Student: The target is BamI, the biofilm-associated metzincin protease inhibitor from the Pseudomonas aeruginosa group.

Target sequence: RSAGTAFAAPAPRERVTLWQGELRSREGAQGIPEYLAQVEPALLDTLALGQVLEMSLPGRERPLQARLASTHNSAGLPVWRGGLVDGDEAESLTVVRGSLETHINVATLDGSYSIIVDNRSGKTRVIDENDIAARSDPHGDHVDAPLAELPPMPPPAQG

Starting minibinder sequence: MRLTREEREERRRKLERKLRRFRRAFRYTMREQLEHHPPEFVEARRAIYEDQMENFKAALRKARR

A model of the two together, with the target as the first chain:
């Protein structure tokens, strides 16, 4: 009977806006700005293939959109990957779902963003790769990484 | 696929620049954002970084052909 069906989990939304609008910033480590946003944590629990994630990012006039195209586990954690809508084939978005935080990486040809979401509160910090480059190399791209300031490479995890 | 020669050369240059800058950004992230995170979280993010770097490297190889 139709009356016995509770309102079950609906089909995932085709488009999910994680946040929008201009982001406020604050000074982060080494003077690198952190841009602040808020995500409803439940949105990250209901990711689905084909879904378009949308978010406003510093330095971009329009929100970035990425379509989730695959998912797998890496080191036991769920990982989602997508391409940018109307983007270059080399550009991508990746989501790593950790127990306490979720990382979203947006890799574009003109810049990249490292995004950390607190899974409980939804408080979100966005770091713009271009701000890192400007701090490390104010003379532009033709100068390689600073010799004395490179952090140690993290040890490789077991394969 | 309908890029002009000039557009292809610009894309190639962007890819080369990206490889250097992306590695730099990853090192910052590992040091400043992930230092105290669980090893499996750090490992998963390193694997993602390596996949994304390979995407840029593959795109660069195609752009040089």
């Amino acid at each position: 009977r139709s009356a016995g069906t509770a309102f079950a989990a609906p089909a995932p939304r085709e488009r999910v806006t994680l946040w929008q609008g201009e982001l406020r910033s604050r000074e982060g480590a080494q003077g690198i700005p952190e841009y602040l946003a808020q995500v409803e944590p439940a949105l990250l629990d209901t990711l689905a293939l084909g879904q378009v994630l949308e978010m406003s990012l510093p330095g971009r006039e329009r929100p970035l959109q990425a379509r989730l195209a695959s998912t797998h586990n890496s080191a036991g954690l769920p990982v989602w990957r997508g391409g940018l809508v109307d983007g270059d084939e080399a550009e991508s978005l990746t989501v790593v779902r950790g127990s306490l935080e979720t990382h979203i990486n947006v890799a574009t040809l003109d810049g990249s963003y490292s995004i950390i979401v607190d899974n409980r509160s939804g408080k979100t910090r966005v770091i713009d790769e271009n701000d890192i480059a400007a701090r490390s190399d104010p003379h532009g791209d033709h100068v390689d990484a600073p010799l004395a300031e490179l952090p140690p490479m993290p040890p490789p995890a077991q394969g | 696929m309908r890029l002009t020669r000039e557009e292809r050369e610009e894309r190639r240059r962007k890819l080369e620049r990206k490889l250097r800058r992306f590695r730099r950004a990853f090192r910052y992230t590992m040091r400043e954002q992930l230092e105290h995170h669980p090893p499996e979280f750090v490992e998963a993010r390193r694997a993602i970084y390596e996949d994304q770097m390979e995407n840029f490297k593959a795109a660069l190889r195609k752009a040089r052909r």

Tutor: All structures and outcomes here come from computation, with nothing measured at the bench.

Student: What happens with R27→S + Q33→H + N55→E in the binder?

Tutor: Predicted binding is about the same, so the starting design stays. On the binder's first helix, S27 gives up most of arginine's contact with target L150 and M153, and H33 loses a hydrogen bond to target S114. On the second helix, E55 gains a salt bridge to target R81. The gain and losses may cancel.

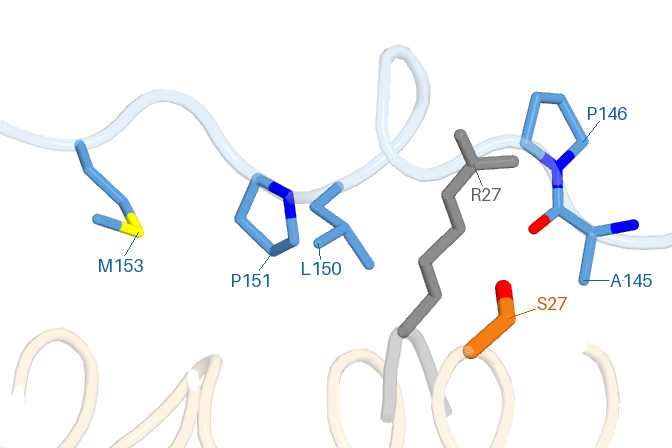
R27→S near target L150 and M153, with the old side chain gray, the new one orange and target residues blue. Here and below, any dashes link polar atoms that lie close in one sampled model; the text follows the consensus of the predictions, so the two can differ.

Student: What about P38→A + D51→L + Q52→N?

Tutor: Predicted binding is stronger, making this the best design so far. The pose shifts, and binder L51 trades a salt bridge with target R81 for packing against target H72 and R81, plus a backbone hydrogen bond. Binder N52 still hydrogen-bonds to target S92 and N105 but swaps T94 for R81. Binder A38, in the loop, has no lasting contact. Leucine may suit the nonpolar stem of the target's arginine, though no edit is isolated.

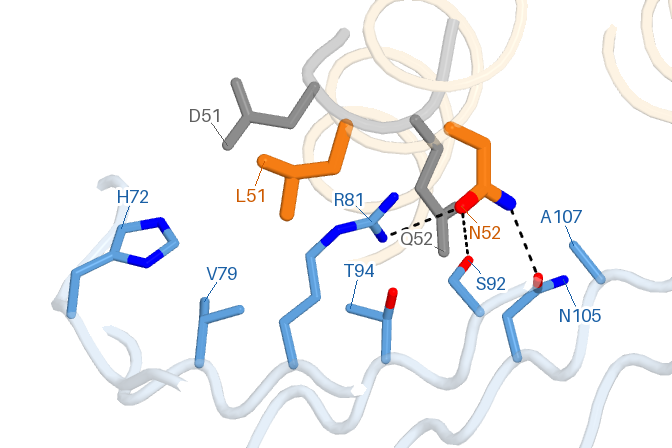
D51→L and Q52→N beside target H72, R81, S92, T94 and N105.

Student: From there, how does E16→R + K18→R + E32→H do?

Tutor: It strengthens predicted binding, and all three edits carry forward. Binder K18 hydrogen-bonds to target G111 and S112, whereas R18 lies along target L109, D110 and G111 and bonds to N130. Binder H32 adds a backbone hydrogen bond with target Q30, while R16 has no regular partner. Arginine's broad tip may help span this part of the target.

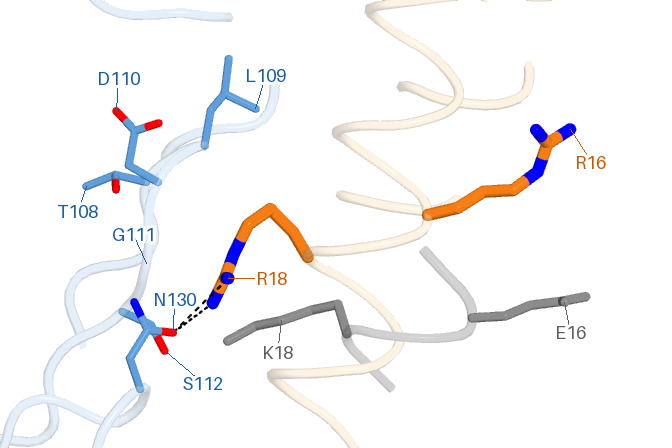
K18→R and E16→R, shown with target L109, D110, G111 and N130.

Student: And R23→Y + A38→I + E43→I?

Tutor: Predicted binding hardly moves, and the edits are dropped. Binder position 23 exchanges target L147 for L150 and P151. Binder I43 adds target L77 to its contact with A75, but binder L51 loses target H72, and the loop edit stays off the interface. The extra hydrophobic surface seems to bring no net benefit.

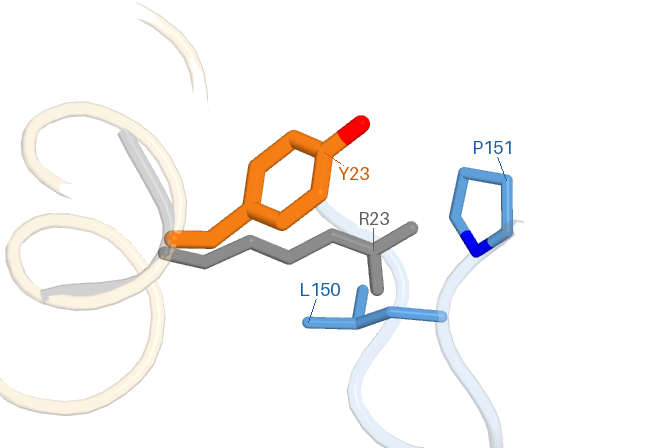
R23→Y near target L150 and P151, with the old binder overlaid on the new pose.

Student: What does M30→Y + A38→T + Y49→A give?

Tutor: Weaker predicted binding than the best design so far. None of these binder positions touches the target consistently, before or after, and small changes elsewhere run both ways, so the contacts don't explain it. Removing the large Y49 side chain might loosen the binder's own fold, but that is conjecture.

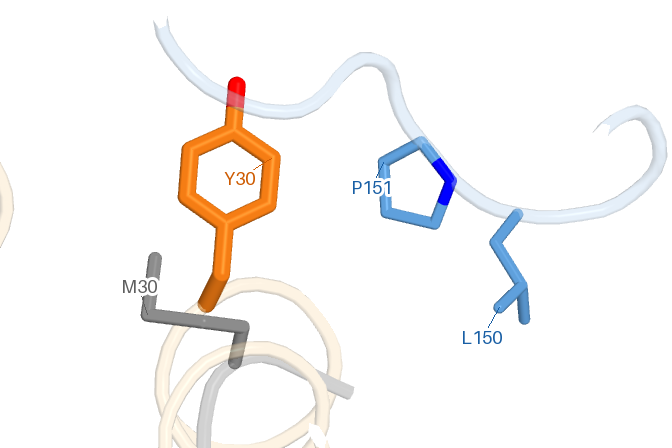
M30→Y, shown with target L150 and P151.

Student: How about Q33→L + E40→L + N55→I?

Tutor: Binding is predicted to be weaker, so these are discarded. Binder E40 rests against target L77, G98 and S99 and hydrogen-bonds to both the backbone and side chain of S99. Leucine cannot make those bonds. Binder I55 also trades a hydrogen bond, to target A90, for packing, and L33 only grazes the surface. The pose shifts, and binder A25 and Y28 leave target I132. The lost polar anchors are a plausible cause.

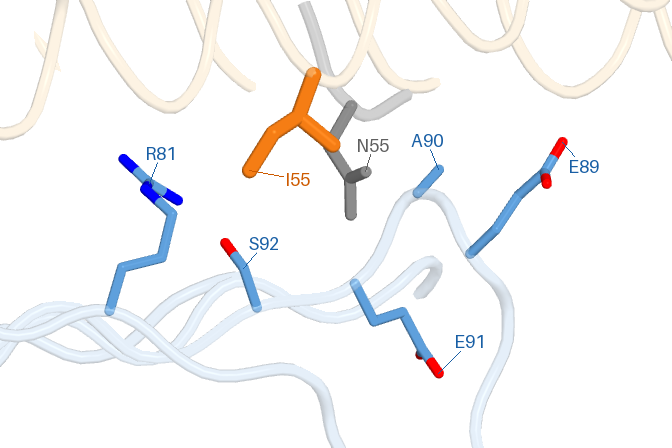
N55→I beside target R81, E89 and A90.

Student: What comes of R27→Y + E40→L + K62→E?

Tutor: Predicted binding is far weaker. Binder L40 again loses the bonds to target S99, and reversing the charge at binder position 62 removes a salt bridge to target E89. Binder Y27 gains contact with target L150, P151 and M153, but the pose shifts and binder Y28 leaves target I132 and R135. The new aromatic packing apparently cannot cover those losses.

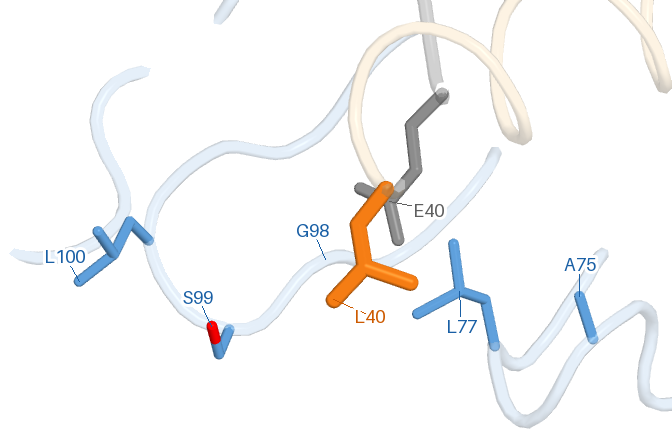
E40→L beside target L77, G98 and S99.

Student: And K14→F + A44→W + L51→S?

Tutor: This also weakens predicted binding greatly. Binder A44 sits against target V96 and H103. Tryptophan reaches target E101 as well, but its binder neighbours F41 and R45 lose contact with target H103 and S114 respectively, which suggests crowding. Binder S51 hydrogen-bonds to target R81 and T94 but gives up H72, while F14 touches target L109 just as lysine does. Tryptophan's bulk is a suspect, though the loss of leucine may matter too.

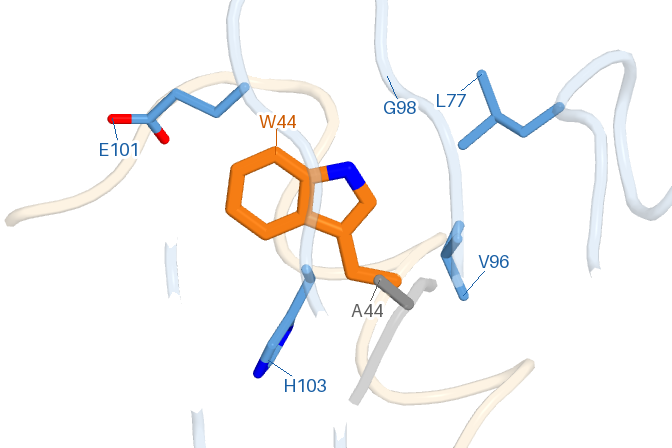
A44→W beside target V96, E101 and H103.

Student: What is the effect of F22→Y + A25→S + F26→P?

Tutor: Predicted binding is weaker, so the best design so far stands. Binder Y22 loses phenylalanine's light contacts, and polar S25 loses alanine's contact with target I132. Binder P26 meets target M153, but proline lacks the backbone hydrogen a helix needs. It may distort the first helix, which would fit the altered pose.

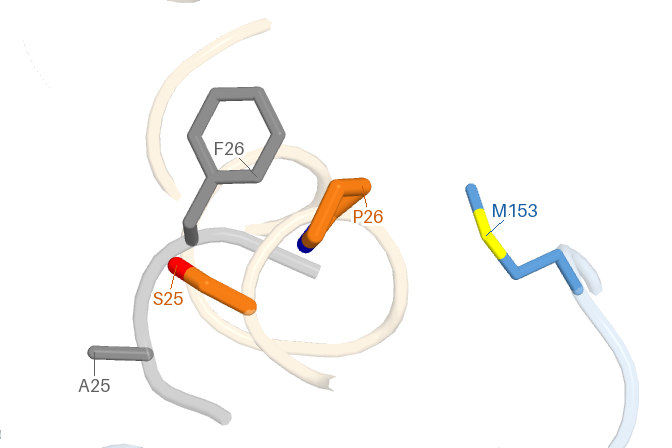
A25→S and F26→P with target M153, the old binder overlaid on the new pose.

Student: How does R31→L + E40→R + F56→E fare?

Tutor: Predicted binding falls a long way. Binder R40 merely brushes target S99, without glutamate's hydrogen bonds. Binder E56 puts a charge near the nonpolar target A107, which is probably unfavorable. Binder L31 gains target L150 and P151, but the pose moves and binder A25 loses target I132. Replacing E40 again accompanies a loss, though always alongside other edits.

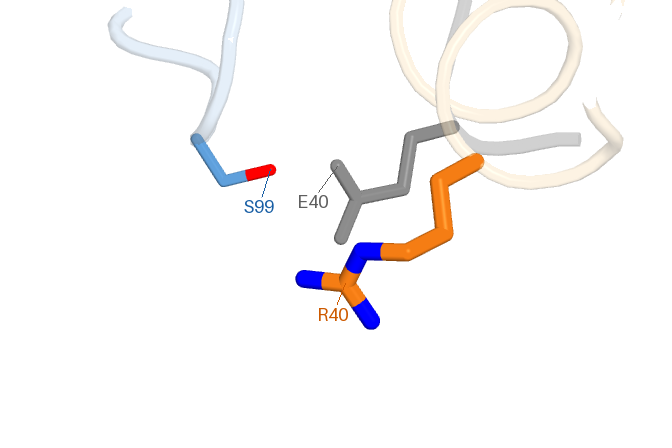
E40→R near target S99, with the old binder overlaid on the new pose.

Student: What about F22→R + A47→F + I48→L?

Tutor: Much weaker binding is predicted, although every edited residue gains contacts. Binder R22 hydrogen-bonds to target N105 and S112 and pairs with E129. Binder F47 lies against target S74 and V79, and L48 adds target H103. However, the pose shifts, and binder E40, E43 and A44 lose packing against target S99, A75 and H103 respectively. The local gains may come at the cost of seating the second helix.

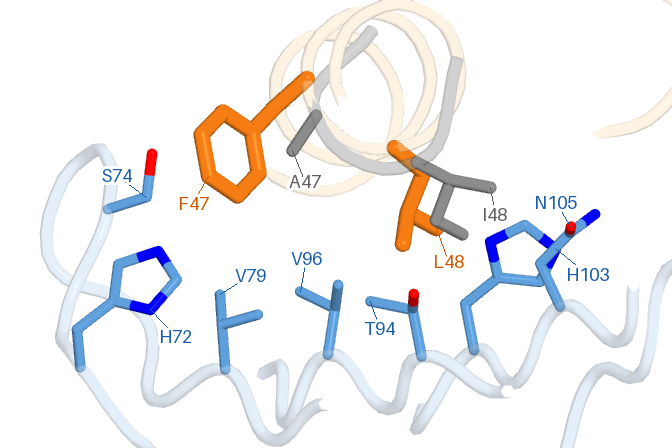
A47→F and I48→L beside target S74, V79, T94, V96 and H103.

Student: What happens with R20→Y + A25→V + Y28→H?

Tutor: Predicted binding is stronger, and this becomes the best design so far. Where binder R20 only skims target D141, Y20 lies against the nonpolar target V143, L150 and P151. Binder V25 keeps target I132 and adds E129. The smaller binder H28 keeps target I132 but loses I32 and R135, and binder N52 loses its bonds to target R81 and S92. Better packing along the first helix may outweigh those losses, but the credit can't be divided.

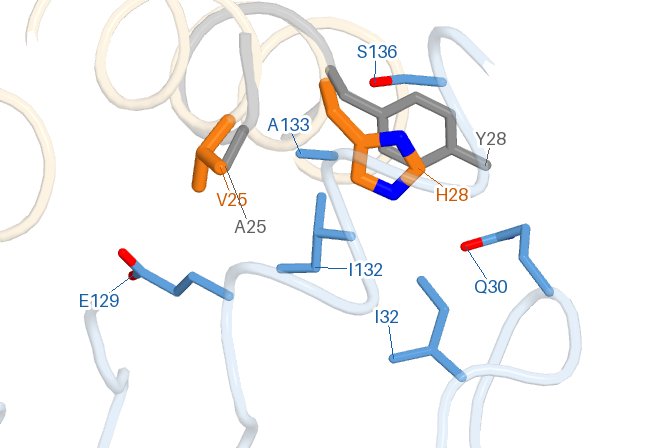
Y28→H and A25→V near target I32, E129 and I132, with the old binder overlaid on the new pose.

Student: On that design, what does Y20→R + R24→K + M53→Q do?

Tutor: It leaves predicted binding about level and isn't kept. Binder R20 loses target L150 and P151 but hydrogen-bonds to the backbone of H142 and V143. Binder position 24 moves its salt bridge from target D137 to D141, and position 53 stays out of contact. This target loop seems to accept polar partners too, which argues against tyrosine being essential.

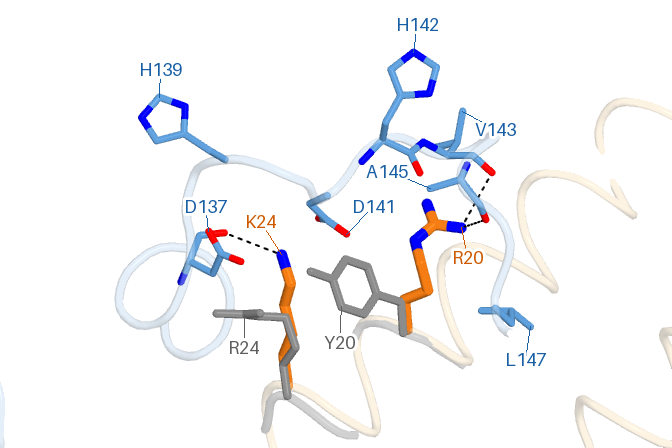
R24→K and Y20→R beside target D137, D141, H142 and V143.

Student: And R24→K + A47→I + K62→R?

Tutor: There is no real change in predicted binding, so nothing carries forward. Binder K24 loses the salt bridge to target D137 but bonds to the backbone of A133. Binder I47 gains packing against target S74 and V96, and R62 preserves the salt bridge to target E89. Either positive side chain appears adequate at position 62.

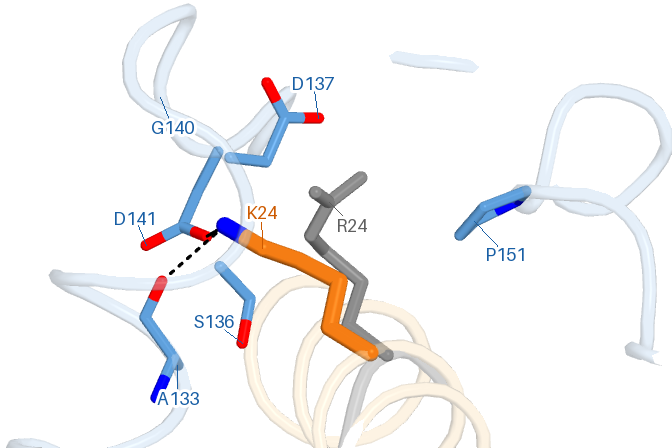
R24→K beside target A133, S136 and D137.

Student: How does Y20→R + H28→F + N55→Q compare?

Tutor: Predicted binding roughly matches the best design so far, which stays. Binder F28 spreads from target I132 to Q30, I32 and S136, and Q55 adds hydrogen bonds to the backbone of target E89 and A90. In the shifted pose, though, binder R20 has no stable partner and R24 loses target D137, perhaps offsetting the gains.

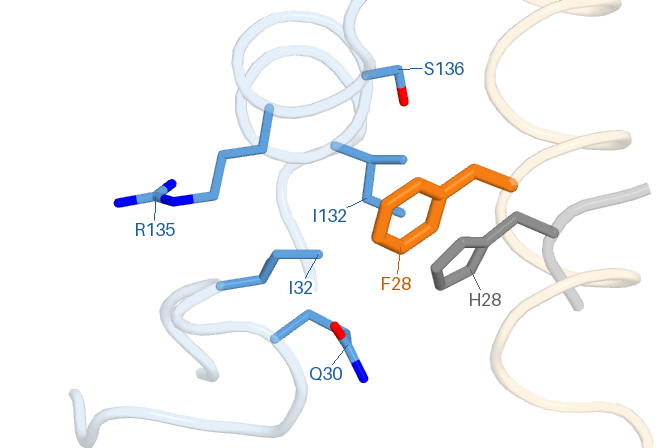
H28→F among target Q30, I32, I132 and S136.

Student: What about Y20→L + F26→Y + R64→M?

Tutor: Predicted binding is essentially unchanged, and the edits are set aside. Binder L20 finds target L147 in place of tyrosine's partners, Y26 stays clear of the target, and M64 just reaches target P152. Binder R11 and K14 lose some packing while E43 gains contacts, so the interface seems to rearrange without improving.

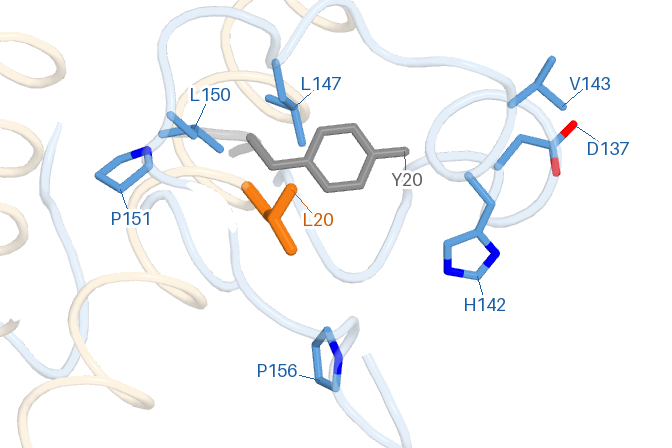
Y20→L near target V143, L147, L150 and P151.

Student: And Y20→L + R24→S + V42→I?

Tutor: Predicted binding again holds level, so these aren't adopted. Binder L20 touches target A145 and L150, and I42 loses valine's faint contact with target A157. Binder S24 gives up target S136 and the salt bridge to D137, suggesting that this bridge is dispensable.

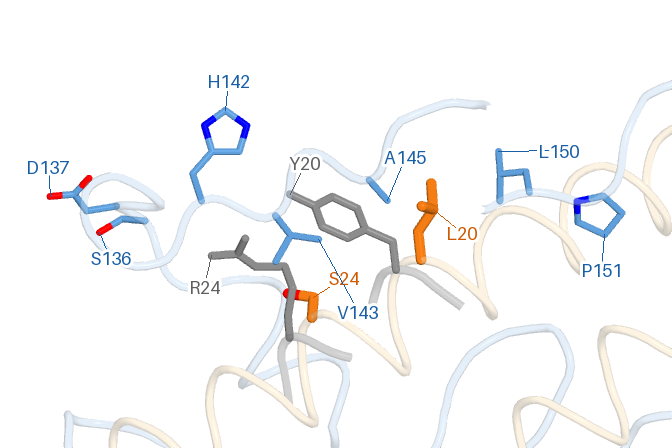
Y20→L and R24→S with target S136, D137, A145 and L150.

Student: Which design is best overall?

Tutor: The one carrying E16→R + K18→R + R20→Y + A25→V + Y28→H + E32→H + P38→A + D51→L + Q52→N. Its predicted binding is far stronger than the starting design's, and its interface is modelled with confidence.

Final sequence: MRLTREEREERRRKLRRRLYRFRRVFRHTMRHQLEHHAPEFVEARRAIYELNMENFKAALRKARR

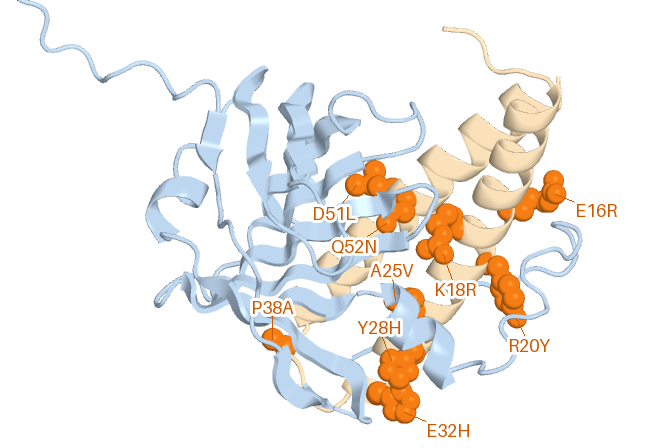
The whole final complex, with the target pale blue, the binder pale orange and side chains that differ from the start as orange spheres.

Student: So what does this target want from a binder?

Tutor: The predictions favor a second helix seated closely on the target's strands. That means a small binder A44 against target V96 and H103, with hydrophobic F41, I48 and L51 along the same surface and F56 by target A90 and L109. Polar residues complete the fit: binder E40 bonds to target S99, N52 to target N105, and a positive residue at 62 pairs with target E89.

On the first helix, they favor positive R11 and K14 facing target D88 and D110, R18 reaching target N130, and a compact nonpolar residue at 25 with a ring at 28 against target I132. Binder positions 20 and 24 tolerate varied chemistry.

Because the edits come in groups, the warnings are inferences. The predictions disfavor designs that replace E40, put great bulk at 44, place negative charge at 56 or 62, or put proline within the first helix. They also give little reason to add new contacts when doing so pulls the binder away from target S99 or I132.